User: The glycine cleavage system H protein has a distinctive lysine that normally carries a lipoyl group. I want to understand a minibinder aimed at the surface around it.

The bacterial target is: MKFSNTHEWVEDQNGTAIVGITNFGRMHLGDIINIKLPNKGTKVKANEEVAVIESNKAAVDAHSPISGDIIDVNEELNKNIDLINTSPEEKGWLFKVKMNNLEELNSLMSLEEYEKKVSK

The starting binder is: SEFPDYVRIYIDEDDGHPTLYWDPRFPKKYNDEERLRLYKLRLRALKKARDEYDDPKIRKFLQKKIKYYEEVIEELEEELEEEEEEEEEQ

Model: That lysine is the target's Lys57, in a loop between strands. Every structure and outcome here reflects how a computational model sees the interface, and none is a laboratory measurement.

User: The first trial is p.Lys65Ala, in the binder's second helix. What happens?

Model: Lys65 lies against target Val52, Ala59 and Val60 and forms a salt bridge with Asp61. The variant is predicted to bind worse, and its placement is uncertain. Alanine probably lacks both the reach and the charge for this spot.

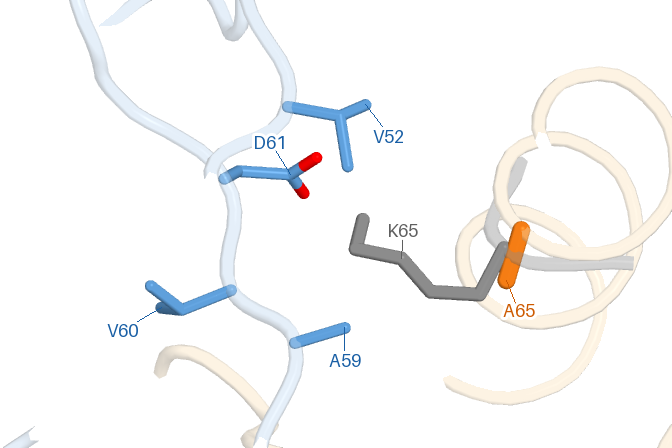
The p.Lys65Ala substitution near target Val52, Ala59, Val60 and Asp61, with the old side chain gray, the new one orange and target residues blue. Throughout, dashed lines are the polar contacts of just the one model drawn; the text follows the consensus of the predictions, so the two can differ.

User: What about p.Tyr68Phe, in the same helix?

Model: Tyr68 hydrogen-bonds to target Asn34 and Glu54 and rests on Lys36, Val52 and Glu54. The prediction is about level. Phenylalanine touches all these residues without the hydrogen bonds, suggesting the hydroxyl is dispensable. Elsewhere, binder Lys28 loses contact with target Asp31.

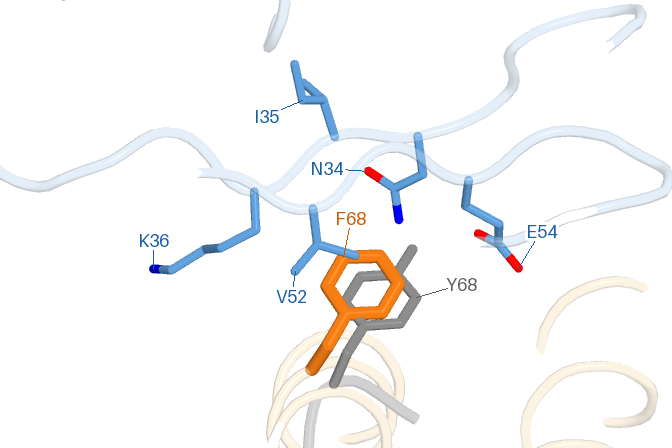
The p.Tyr68Phe substitution beside target Asn34, Lys36, Val52 and Glu54.

User: And p.Trp22Gly + p.Arg25Asn?

Model: Trp22, in the binder's second strand, packs against target Lys57 and hydrogen-bonds to it backbone to backbone. Loop residue Arg25 has no consistent partner. The modelled interface deteriorates, leaving no reliable pose. Glycine may loosen the strand and forfeit packing, but neither substitution is tested alone.

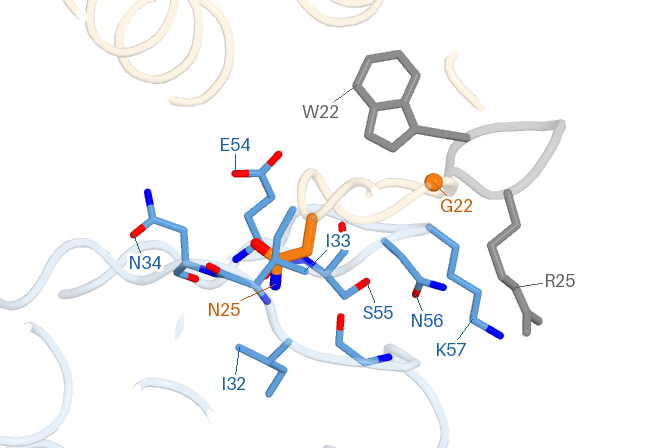
The p.Trp22Gly + p.Arg25Asn substitutions, with target residues including Glu54, Asn56 and Lys57.

User: How does p.Leu20Trp fare on that strand?

Model: Leu20 sits against target Ala59, and their backbones hydrogen-bond. Tryptophan comes out behind in the prediction, with no dependable placement. Its bulky rings may not fit where the strands meet.

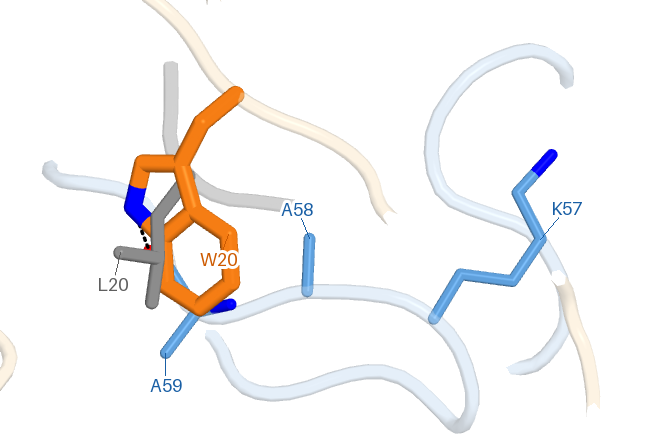
The p.Leu20Trp substitution near target Lys57, Ala58 and Ala59.

User: What does p.Tyr39Phe + p.Lys64Arg do?

Model: Tyr39, in the first helix, contacts and hydrogen-bonds to target Glu54, while Lys64, in the second, only grazes Glu49. Predicted binding is essentially unchanged. Phe39 hardly reaches Glu54, whereas Arg64 forms salt bridges with target Glu49 and Asp61, so a loss and a gain may cancel.

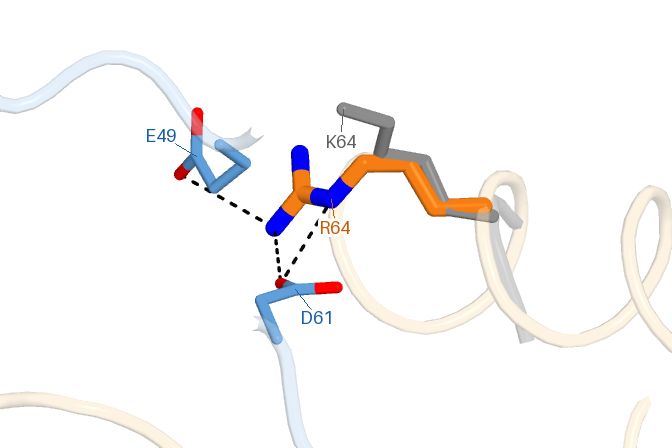
The p.Lys64Arg substitution beside target Glu49 and Asp61.

User: Next is p.Val72Ser.

Model: Val72, in the second helix, just brushes target Asn34. The variant comes out about even in the prediction, though its pose is uncertain. This marginal contact probably contributes little.

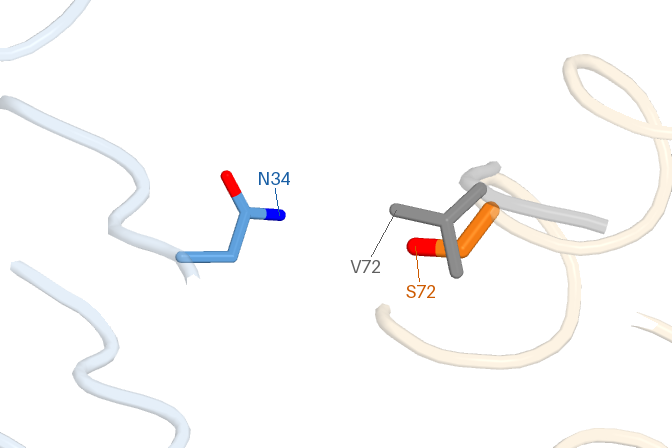
The p.Val72Ser substitution near target Asn34.

User: And p.Arg35Gln + p.Glu71Gln?

Model: Arg35, in the first helix, skims target Asn34, and Glu71, in the second, skims Lys36. The modelled interface holds roughly steady, again without a trustworthy pose. Both charges seem peripheral, though opposing effects could be hidden.

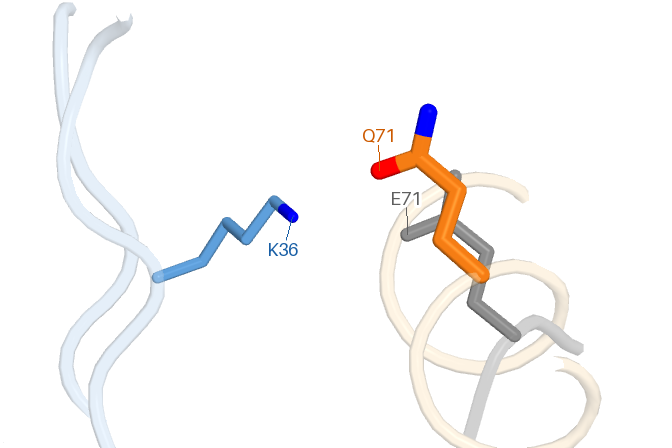
The p.Glu71Gln substitution near target Lys36.

User: What about p.Leu20Arg?

Model: The starting design is still the running best, with Leu20 against target Ala59. Arginine is predicted to bind worse and cannot be placed reliably. Together with tryptophan, it suggests that this small nonpolar contact suits a moderately sized hydrophobic side chain.

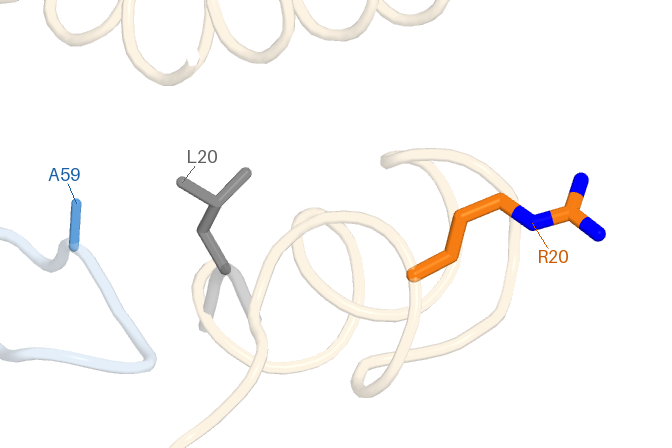
The p.Leu20Arg substitution beside target Ala59.

User: How about p.Lys28Ser + p.Tyr39Arg?

Model: Lys28, in a loop, forms a salt bridge with target Asp31, and Tyr39 hydrogen-bonds to Glu54. The modelled interface improves, making this the running best. Ser28 touches target Asn56, and Arg39 forms a salt bridge with Glu54. Binder Arg42 gains a hydrogen bond to the target's Ser55 backbone, while binder Leu20 loses its packing on Ala59. More positive charge beside Glu54 plausibly helps, but the credit belongs to the pair.

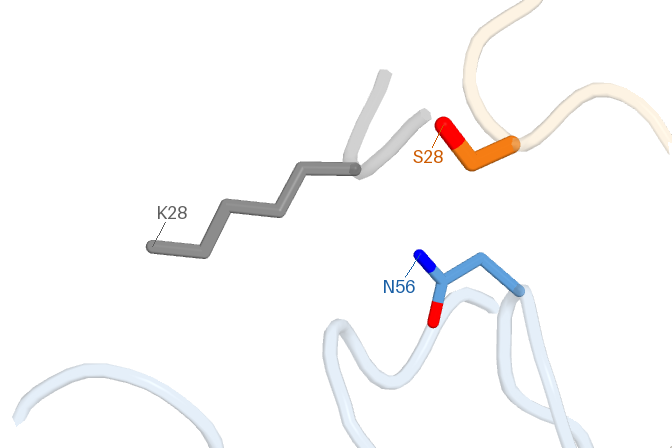
The p.Lys28Ser substitution next to target Asn56.

User: From there, what does p.His17Gln + p.Tyr68Leu do?

Model: His17, in the second strand, touches target Thr6 and hydrogen-bonds to His63. Tyr68 spans target Asn34, Lys36, Val52 and Glu54. The pair falls far behind in the prediction, with no reliable pose. Leucine may be a poor stand-in for a flat ring, but losing His17 could also be responsible.

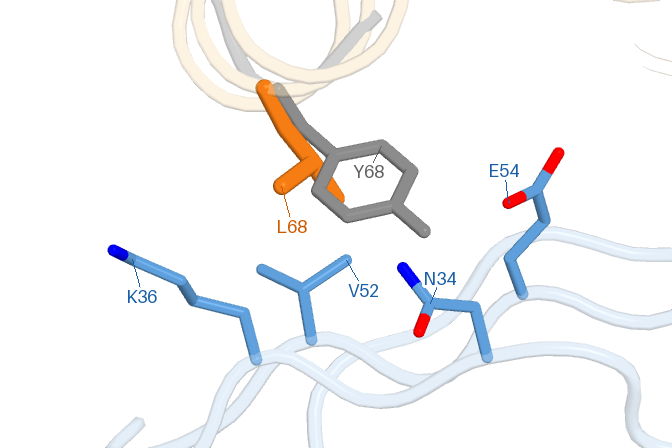
The p.Tyr68Leu substitution near target Asn34, Lys36, Val52 and Glu54.

User: And p.Arg42His + p.Val72Lys?

Model: Arg42, in the first helix, forms a salt bridge with target Glu54 and hydrogen-bonds to the backbone of Ser55 and Asn56. Val72 grazes Asn34. This variant is predicted to bind much worse, and its position is unclear. Shorter, mostly neutral histidine probably cannot keep arginine's network, though Lys72 may contribute to the loss.

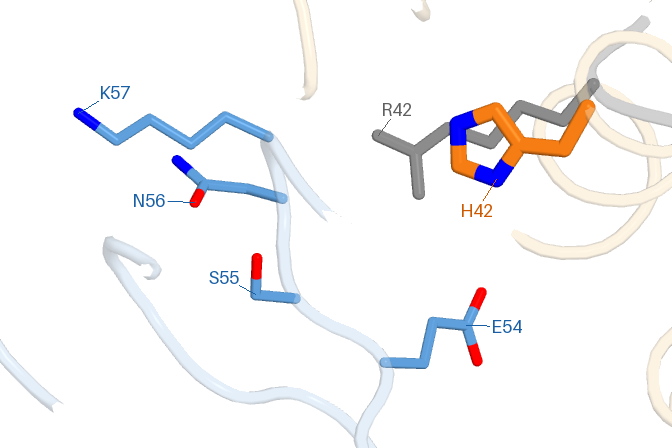
The p.Arg42His substitution near target Glu54, Ser55, Asn56 and Lys57.

User: What follows from p.Tyr69Glu?

Model: Tyr69, in the second helix, leans on target Glu54 and hydrogen-bonds to it. With glutamate, the modelled interface deteriorates and the pose becomes uncertain. The likely costs are the missing ring and repulsion between the acids.

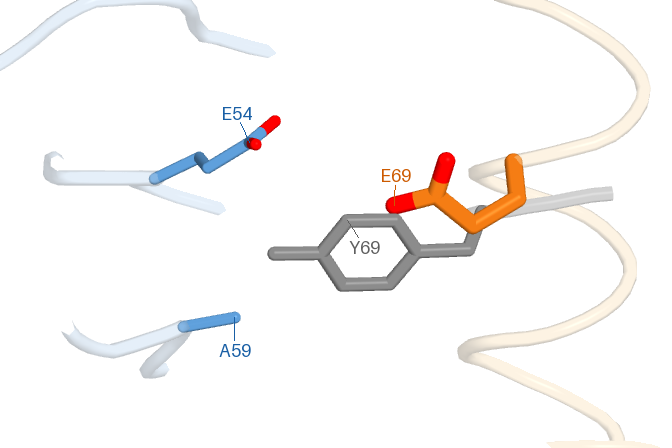
The p.Tyr69Glu substitution beside target Glu54 and Ala59.

User: What about p.Tyr68His?

Model: Tyr68 still covers target Lys36 and Val52 and hydrogen-bonds to Asn34 and Glu54. Histidine comes out far behind in the prediction, without a dependable placement. Since phenylalanine is tolerated, the position seems to need a larger, more hydrophobic ring than histidine offers.

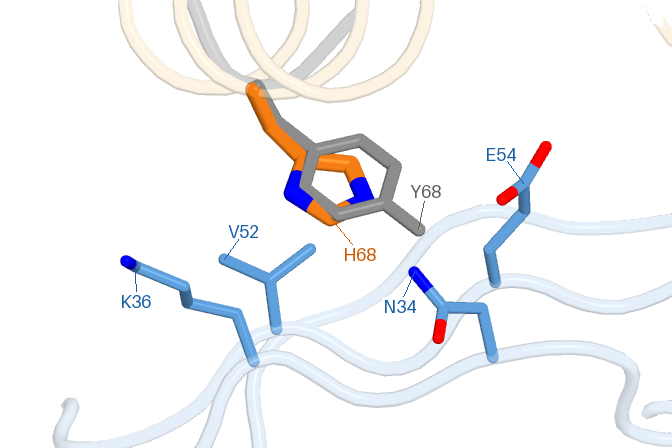
The p.Tyr68His substitution near target Asn34, Lys36, Val52 and Glu54.

User: And p.Phe61Leu + p.Lys64Gln, both in the second helix?

Model: Phe61 lightly touches target Ala59 and Asp61, and Lys64 lightly touches Glu49. The modelled interface deteriorates sharply, with no settled pose. Such faint contacts do not explain the loss. Phe61 may support the binder's fold, or the charge of Lys64 may matter near the target's acids.

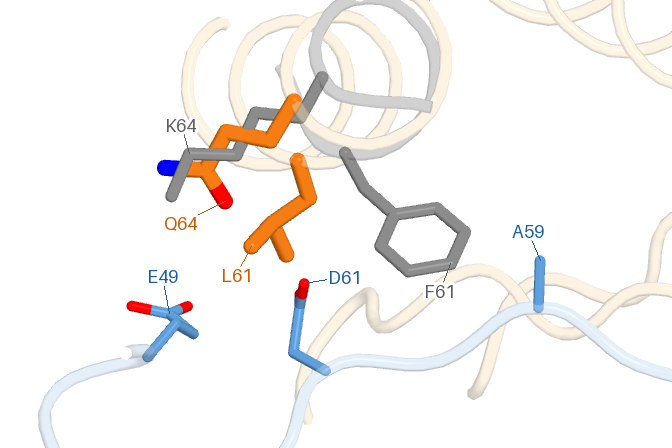
The p.Phe61Leu + p.Lys64Gln substitutions near target Glu49, Ala59 and Asp61.

User: How does p.Asp12Glu + p.Trp22Phe fare?

Model: Asp12, in the first strand, has no regular target contact. Trp22 pairs with the backbone of target Lys57 and packs against Lys57 and Ala58. The variant is predicted to bind better and becomes the running best. Phe22 keeps those contacts and adds Ala59, while Glu12 stays unengaged. Binder Leu20 regains its packing on Ala59, and binder Asp15 gains a salt bridge with target Lys117. The smaller ring may seat the strand more snugly, although its effect is not isolated.

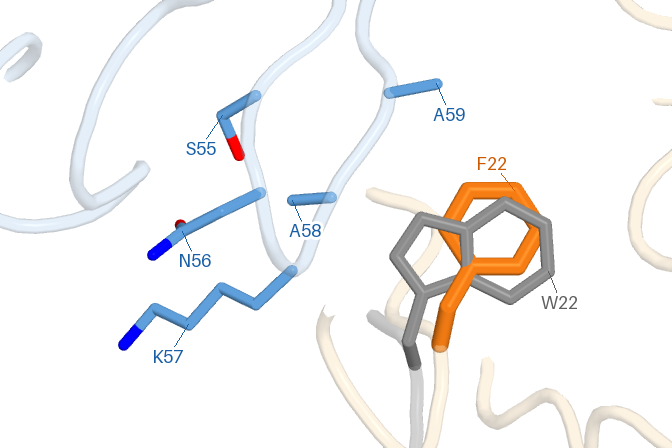
The p.Trp22Phe substitution beside target Lys57, Ala58 and Ala59.

User: What does p.Lys65Glu do to that design?

Model: Lys65 still crosses target Val52, Ala59 and Val60 and pairs with Asp61. Glutamate is predicted to bind far worse, with no credible pose. Like alanine, it removes the salt bridge, and it probably repels Asp61 too.

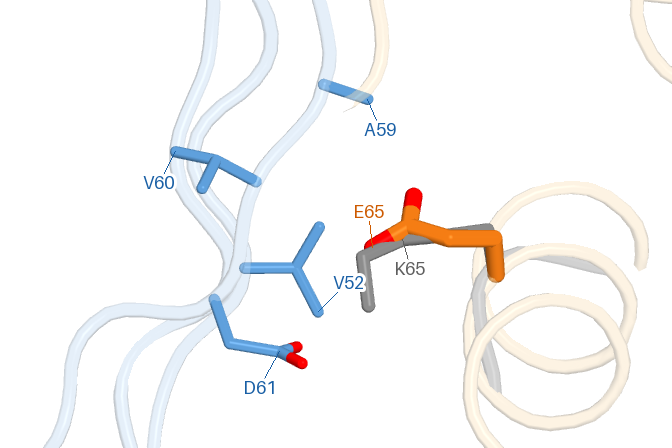
The p.Lys65Glu substitution near target Val52, Ala59, Val60 and Asp61.

User: And p.Asp15Leu?

Model: Asp15, in the loop between the binder's first and second strands, forms a salt bridge with target Lys117. The prediction barely moves, so the running best stays. Leu15 instead nestles against target His7 and His28, while binder His17 gains contact with target Val60 and binder Ser28 hydrogen-bonds to target Asp31. These contacts may offset the lost bridge.

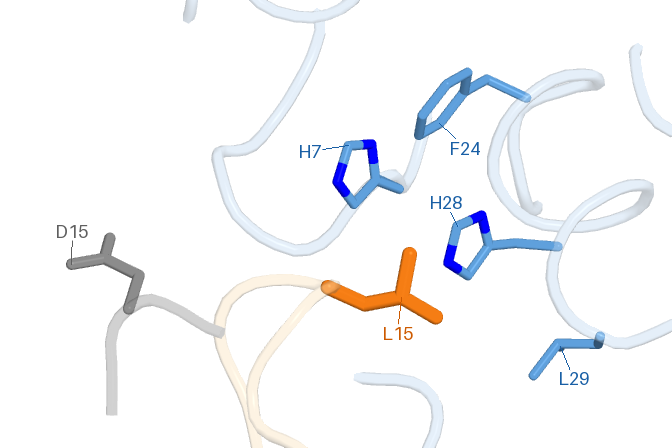
The p.Asp15Leu substitution near target His7, Phe24, His28 and Leu29.

User: What about p.Lys64Arg by itself?

Model: Lys64 only brushes target Glu49. Arginine comes out ahead in the prediction and becomes the running best. It packs against Glu49 and forms salt bridges with Glu49 and Asp61, probably because its broad charged tip can span both acids. The earlier level result may reflect a cost from p.Tyr39Phe, though the surrounding design also differs.

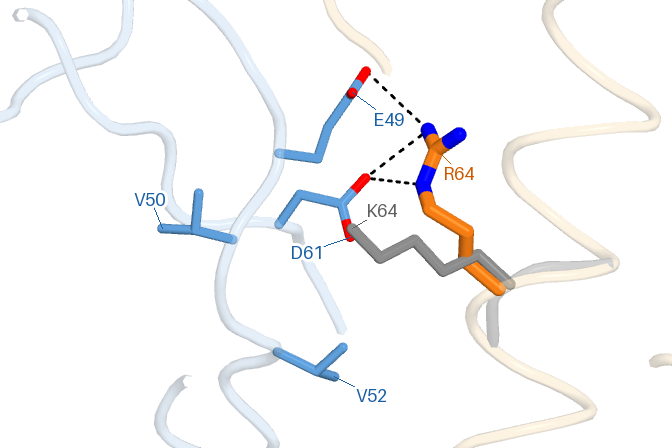
The p.Lys64Arg substitution beside target Glu49, Val50, Val52 and Asp61.

User: Which design is best overall?

Model: It carries p.Asp12Glu + p.Trp22Phe + p.Lys28Ser + p.Tyr39Arg + p.Lys64Arg. It is predicted to bind far better than the starting design, and its interface is modelled with confidence.

Its sequence is: SEFPDYVRIYIEEDDGHPTLYFDPRFPSKYNDEERLRLRKLRLRALKKARDEYDDPKIRKFLQRKIKYYEEVIEELEEELEEEEEEEEEQ

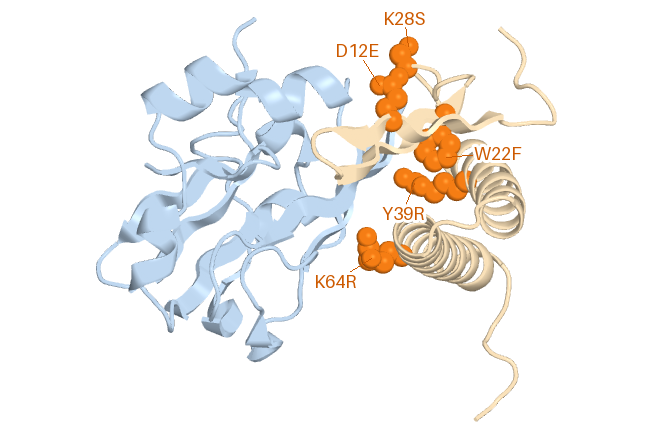
The whole final complex, with the target pale blue, the binder pale orange and side chains that differ from the start as orange spheres.

User: So what does this target want from a binder?

Model: The predictions favor a strand that pairs with the backbone of target Lys57 and Ala59, carrying leucine at binder position 20 and phenylalanine at 22. In the final model, binder Phe26 extends the backbone contact to target Asn56.

They also favor long, positive side chains facing the target's acids: Arg39 and Arg42 at Glu54, Arg64 between Glu49 and Asp61, and Lys65 reaching across Val52 to Asp61. Binder position 68 suits tyrosine or phenylalanine, and Tyr69 adds a hydrogen bond to target Glu54. Binder positions 15, 35, 71 and 72 tolerate at least some change.

The predictions argue against glutamate at binder positions 65 or 69, alanine at 65, tryptophan or arginine at 20, and histidine at 68. Replacing His17, Arg42 or Phe61, or putting glycine at 22, also looks risky, though that evidence comes only from paired substitutions.